Redesigning a minibinder against a Vibrio carboxymuconolactone decarboxylase-like protein

The target is a carboxymuconolactone decarboxylase-like domain-containing protein from Vibrio.

Target sequence: MRLSNIQQKLGTIYSDLLKACDDPVSATYVALEISKQNGCSYCIDMHSEELAKFSEKEITELNKDQLNAVIEGVVRCKTIDADNYDVALIEYAILINTFNRVGKLA

Starting minibinder: SLSEAFLEAFGEEKIERFLESLVDLMLEAMEAVREGDVEGAKRVRRRYERLERENPEIAAFLEREPEGILAFV

A model of the two together, with the target as the first chain:
């Protein structure tokens, strides 16, 4: 199976998860921070542009301690207590982390 | 491209198998989260660690190379 087929499969799942996530500011922050940790420059630029579309107030009001715990759990394979976090956000973070790694190898 | 040079160094089939395994683990992690299956999530983590141990050159590249050639997200 070619790498393009893997990327198409991930794109389908991405579209479904994005529709399920009701908090686009948190999702964009998480995607950006995961991309920074994986060193995916294209992903960093894209999510930075997306995040810049939100107001400074919306970004300042993020619960970054909570979001950073999700990010570390996903990127560093640490335990996440899903009872305290939005399941759709955790699934999205897992997808973005995988997208970054596929993109680095593609 | 950088991706082509990397594929030639480690074999295209080996990289594709690694990525297929990674996607399968992603799907299992998502399922464990949806079901609140903490033990299932720990099993996925151990399998991910094993995948990296079995493919040390790919794992090192993913940790070391900050700018890959990108197609999406």
């Amino acid at each position: 199976m070619r790498l393009s087929n893997i990327q198409q499969k991930l794109g389908t799942i991405y579209s479904d998860l994005l529709k399920a996530c009701d908090d686009p500011v948190s999702a964009t922050y998480v995607a950006l921070e995961i991309s920074k940790q994986n060193g995916c420059s294209y992903c960093i630029d894209m999510h930075s542009e997306e995040l810049a579309k939100f107001s400074e107030k919306e970004i300042t009001e993020l619960n970054k301690d909570q979001l950073n715990a999700v990010i570390e759990g996903v990127v560093r394979c640490k335990t996440i207590d899903a009872d305290n976090y939005d399941v759709a956000l955790i699934e999205y973070a897992i997808l973005i982390n995988t997208f970054n790694r596929v993109g680095k190898l593609a | 491209s950088l991706s082509e040079a990397f594929l030639e160094a480690f074999g295209e089939e080996k990289i594709e198998r690694f990525l297929e395994s990674l996607v399968d683990l992603m799907l299992e992690a998502m399922e464990a989260v949806r079901e609140g299956d903490v033990e299932g999530a720990k099993r996925v983590r151990r399998r991910y660690e094993r995948l990296e141990r079995e493919n040390p050159e790919i794992a090192a590249f993913l940790e070391r190379e900050p700018e890959g050639i990108l197609a999406f997200v």

Nothing here has been tested at the bench, so all structures and effects on binding are computed predictions.

The first design makes the edit E67D in a binder loop and ranks level with the starting sequence. The glutamate only grazes target G39 and S41. The shorter aspartate keeps the charge and hydrogen-bonds to S41, but the binder also changes position, and there is no net gain. The starting sequence remains the template, the best design so far and the basis for the next edit.

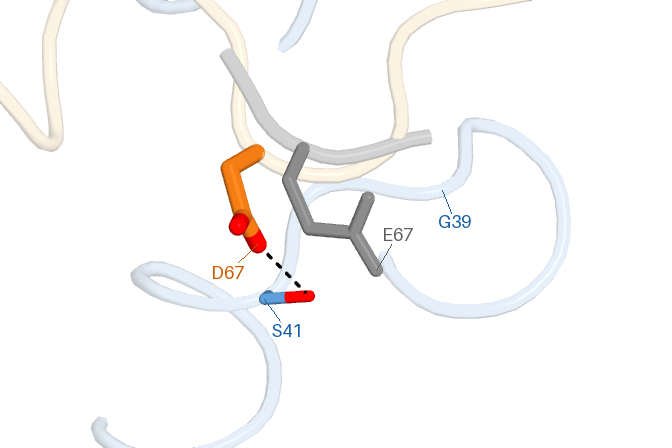
E67D beside target G39 and S41, with the old side chain in gray, the new one in orange and target residues in blue. These views use one predicted model apiece and draw its polar contacts as dashes; the discussion ignores those that don't recur across predictions.

L27F, in helix 2, is predicted to stabilize the complex. Leucine hardly reaches target K9 and I13, whereas phenylalanine rests against both. The larger ring probably suits the nonpolar surface formed by the isoleucine and the hydrocarbon stem of the lysine. Nearby, binder M30 gains contact with target L95, while binder V23 leaves target L10. This design becomes the template.

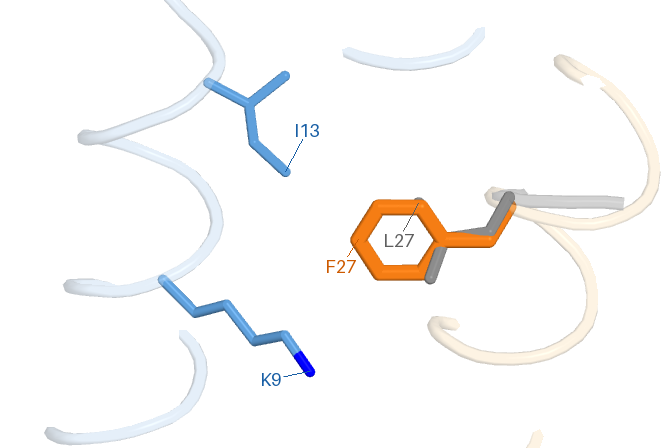
L27F with target K9 and I13.

With L70A, in the binder's C-terminal loop, computed binding goes up. Neither leucine nor alanine makes lasting contact with the target, so the interface does not explain the gain. Trimming a hydrophobic side chain might change how the tail settles, but that is conjecture. The edit is carried forward.

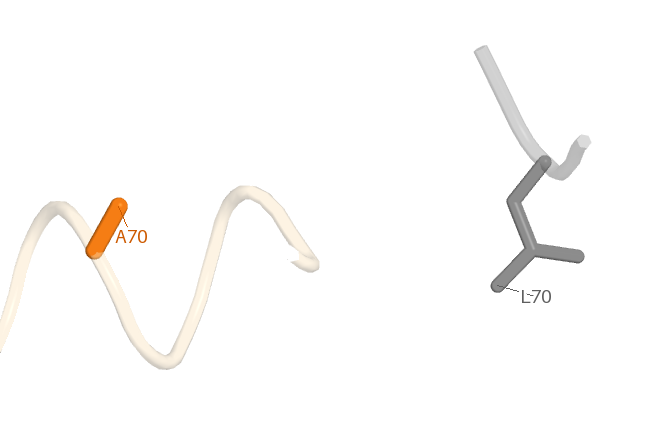
L70A, with the old binder overlaid on the new pose and no target residue near enough to show.

The next design carries R45F in helix 3 and ranks lower than the template. Arginine lies against target C77 and hydrogen-bonds to T79. Phenylalanine keeps C77 and reaches the hydrophobic I80 and I94, but its ring cannot form that bond. Binder E49 gains contact with target C77, while binder E20 loses target M1 and binder R64 loses its backbone hydrogen bond to target K104. The added nonpolar contact apparently fails to repay these losses, and R45 stays.

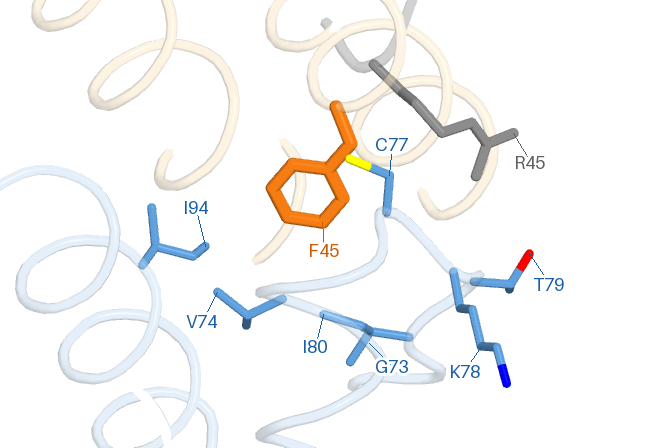
R45F among target residues including C77, T79, I80 and I94.

R64W, in the loop after helix 4, leaves computed binding about the same. Arginine forms a backbone hydrogen bond with target K104, whereas tryptophan leans on target R101, a common pairing of an aromatic ring with arginine. The binder moves, and its L62 loses a backbone hydrogen bond to K104 while its P66 leaves target G39. This looks like an even trade, and the template is unchanged.

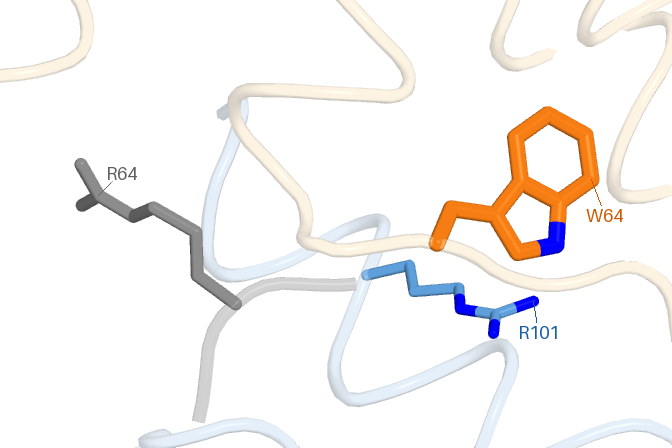
R64W near target R101, with the old binder overlaid on the new pose.

A41Q, in helix 3, is expected to give a stronger binder. Alanine has no regular contact with the target. Glutamine extends to lie against target T79 and hydrogen-bonds to the backbone of I80. A loop can leave backbone groups free to accept or donate such bonds, and the amide seems to have the reach and polarity to use one. Q41 joins F27 and A70 in the template.

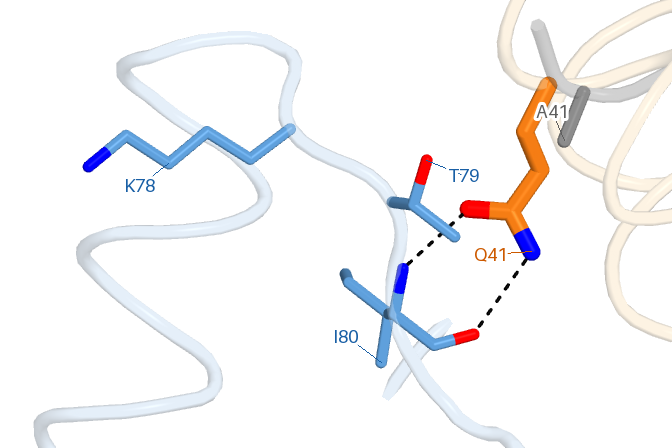
A41Q beside target K78, T79 and I80.

R45F, now made on the template containing Q41, is predicted to destabilize the complex. Here arginine contacts only target C77, while phenylalanine spreads across C77, K78 and T79. The binder shifts, and its F61 loses contact with target K104. On both templates the ring touches more of the target locally while contacts are lost at a distance, which suggests that its rigid bulk disturbs the overall fit. The edit is dropped.

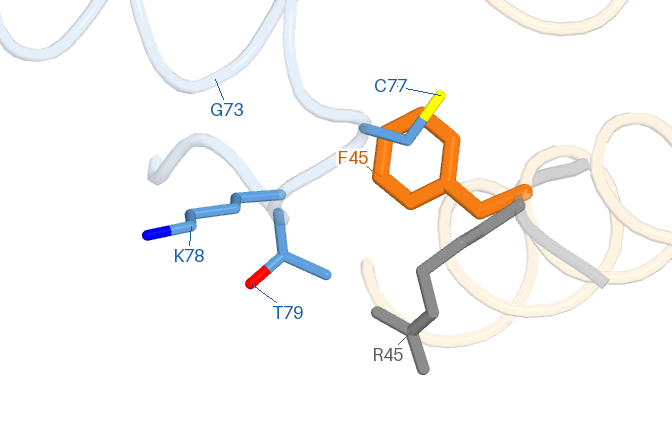
R45F with target G73, C77, K78 and T79.

Computed binding goes down with E20G, in helix 2. Both glutamate and glycine merely brush target I6, so the local contact changes little. However, binder L22 comes away from target T98 and R101. Glycine makes a helix more flexible, and it may loosen this one, which carries much of the hydrophobic interface. The template keeps E20.

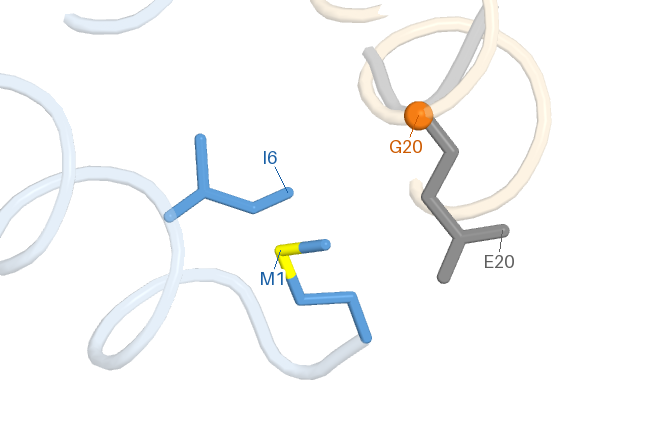
E20G near target M1 and I6.

Q41M is expected to hurt binding. Methionine is about as long as glutamine but has no amide. The hydrogen bond to the backbone of target I80 disappears, contact with T79 becomes marginal, and binder F61 parts from target K104. With both alanine and methionine ranking below glutamine, the polar tip appears to matter more than length alone. Q41 is retained.

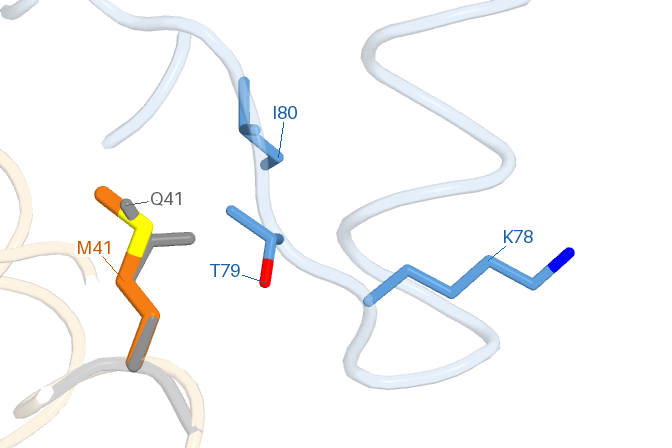
Q41M beside target K78, T79 and I80.

A design with R45K ranks alongside the template. Lysine keeps the positive charge and flexibility of arginine and rests on target C77 as arginine does. Elsewhere, binder F6 picks up contact with target L105 without moving the ranking. The two basic residues seem interchangeable here, and the edit is not kept.

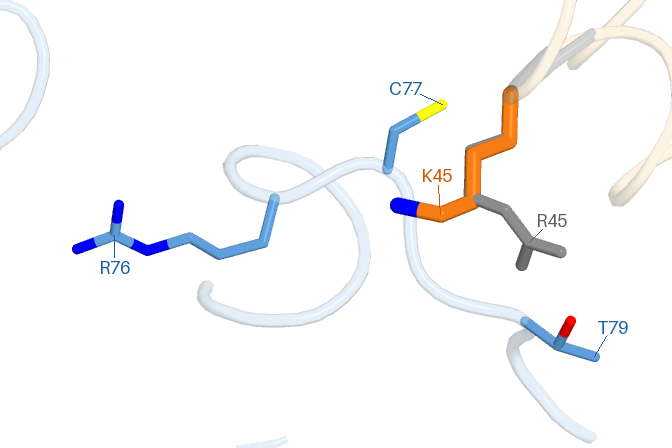
R45K with target R76, C77 and T79.

F61L, in helix 4, has no clear effect on predicted binding. Phenylalanine touches target K104 and L105, while the smaller leucine touches only L105. Binder L62 also loses some contact with K104. The hydrophobic contact with L105 may be the more useful part of this residue's role, and leucine can still supply it. The template stays as it is.

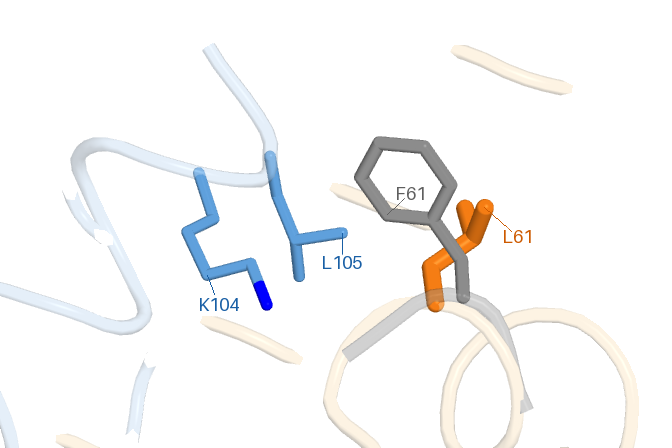
F61L next to target K104 and L105.

The design with L7R, in helix 1, ranks far higher than the template. Leucine makes no consistent contact with the target. Arginine reaches target L3 and A106 and hydrogen-bonds to the backbone of L105 and A106. Binder S3 now touches L105 and hydrogen-bonds to the A106 backbone, and binder F6 meets L105, although F61 lets go of target K104.

Arginine combines a long stem with a charged tip rich in hydrogen-bond donors, which suits the exposed backbone oxygens at the end of the target chain. It probably anchors helix 1 there and so brings its neighbors into contact. This design becomes the template.

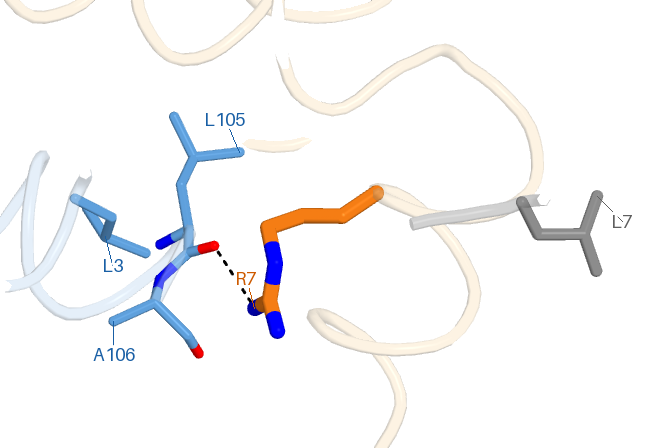
L7R with target L3, L105 and A106, the old binder overlaid on the new pose.

K42R, in helix 3, is predicted to be neutral. Lysine and arginine both just skim target T79. The charge is unchanged and the larger tip finds no new partner, so little difference would be expected. The template keeps K42.

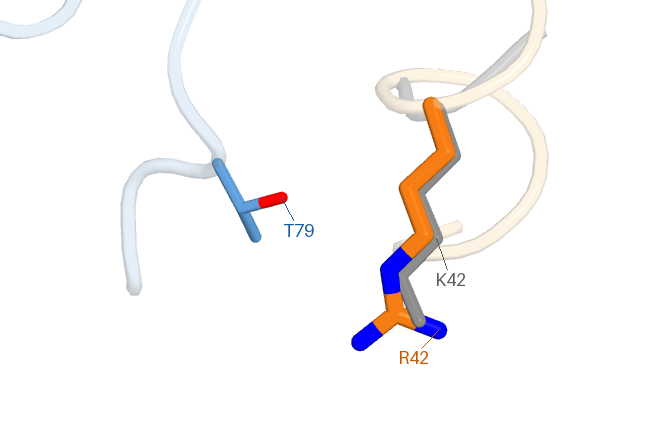
K42R near target T79.

With A5E, in helix 1, computed binding holds steady. Neither residue engages the target. Although it lies close in sequence to binder F6 and R7, this position probably faces solvent, where a glutamate is easily accommodated. The edit is set aside.

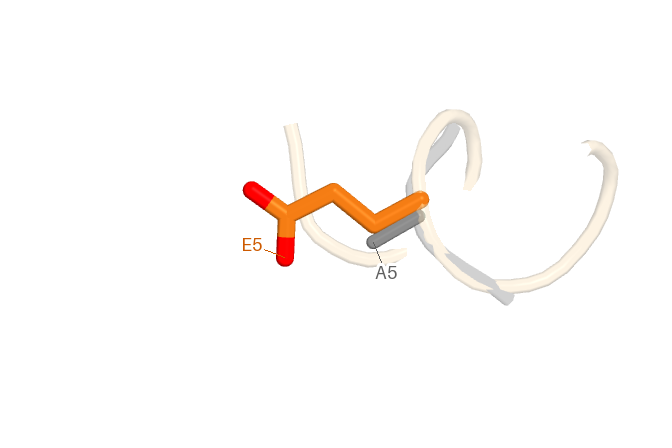
A5E, with no target residue near enough to show.

E13R, in helix 2, ranks about equal to the template. It reverses a charge, yet neither side chain has a persistent partner on the target. Comparison with L7R suggests that arginine helps through where it is placed, rather than simply by adding positive charge. E13 stays.

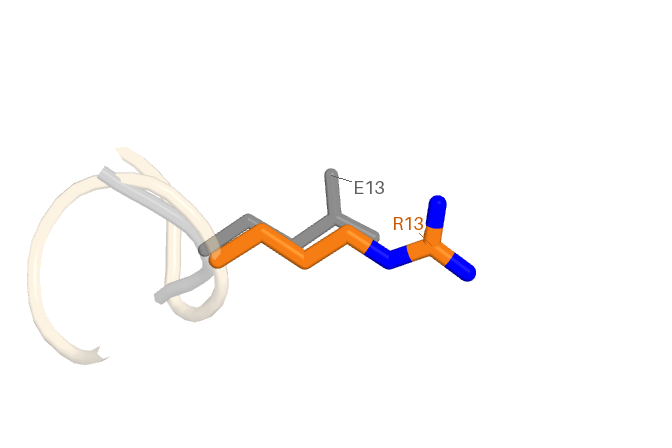
E13R, with no target residue close enough to be drawn.

R45N is expected neither to help nor to hurt. Asparagine preserves the contact with target C77 and adds a hydrogen bond to its backbone, and binder K42 settles against target T79. These additions bring no clear gain, but the result implies that position 45 needs neither a positive charge nor a long side chain. All the polar residues tried there are tolerated, unlike phenylalanine. The template retains arginine.

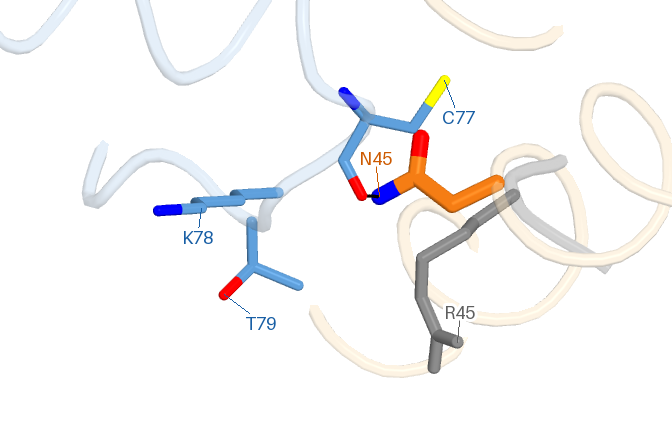
R45N beside target C77, K78 and T79.

E65D, in the loop after helix 4, makes no appreciable difference to computed binding. In this template the glutamate has no stable contact with the target, and neither does aspartate. Shortening the side chain while keeping its charge gives up little, and the edit is not adopted.

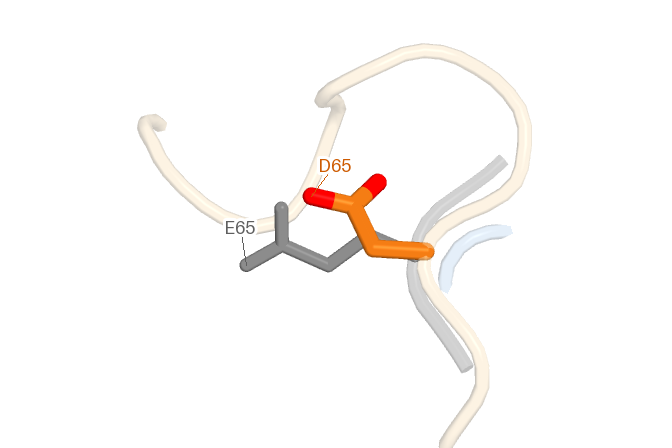
E65D, with no target residue nearby to show.

I15W, in helix 2, is expected to give a much weaker binder. Isoleucine sits against target L105, whereas tryptophan contacts target L3 instead, and the binder is displaced. Binder S3 and F6 both lose L105, and S3 loses its hydrogen bond to the backbone of target A106. Binder L22, V33 and Q41 gain contacts with target V102, I94 and C77, respectively, but these do not compensate. The large ring probably cannot fit into the cluster around L105, and so undoes contacts that arrived with R7. The edit is discarded.

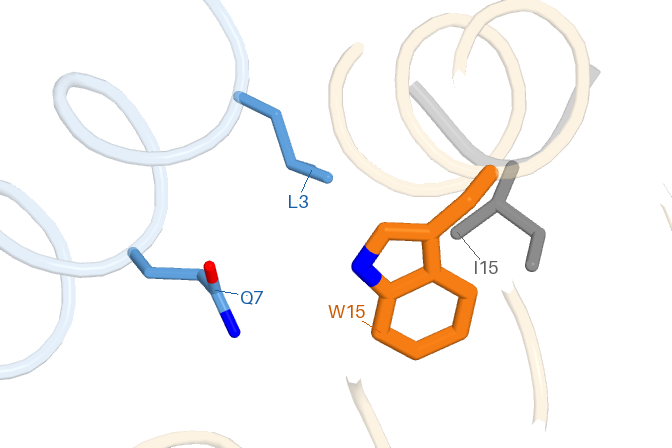
I15W near target L3 and Q7, with the old binder overlaid on the new pose.

The best design overall is L7R+L27F+A41Q+L70A. It ranks far higher than the starting minibinder, and its interface is predicted with confidence.

Final sequence: SLSEAFREAFGEEKIERFLESLVDLMFEAMEAVREGDVEGQKRVRRRYERLERENPEIAAFLEREPEGIAAFV

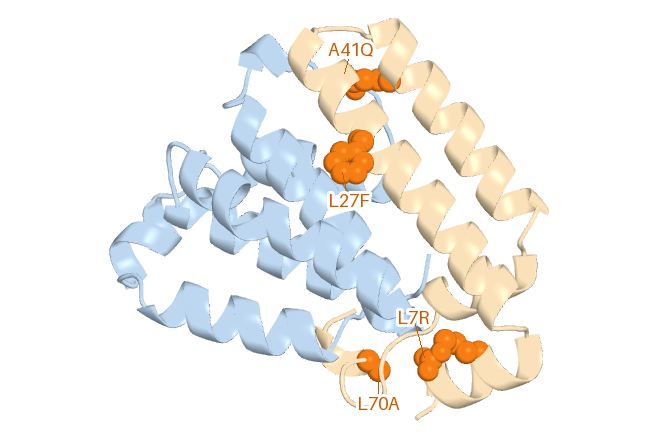
The final complex, with the target in pale blue, the binder in pale orange and the side chains that differ from the start as orange spheres.

For this target, the predictions favor a hydrophobic interface with well-placed polar groups at its edges. Binder F6, I15, F18, L19, I58, F61 and L62 gather around target L105, where leucine can replace F61 but isoleucine is much preferred to tryptophan at 15. Along helix 2, binder L22, M26, A29, M30 and V33 cover the target surface that includes I90, I94, L95 and T98, and an aromatic ring at 27 extends the contact to target K9 and I13. Binder R34 forms a salt bridge with target E91, and binder Y48 hydrogen-bonds to target R101, although no edit tests either.

At the edges, the predictions favor side chains that bond to the target's backbone: above all arginine at binder position 7, for L105 and A106, and also glutamine at 41, for I80. Position 45 accepts arginine, lysine or asparagine, and alanine is preferred to leucine at 70 for reasons the contacts do not reveal. The changes to avoid are bulky rings at 15 and 45, glycine at 20 and loss of the amide at 41, while the swaps tried at 5, 13, 42, 64, 65 and 67 offer no predicted gain.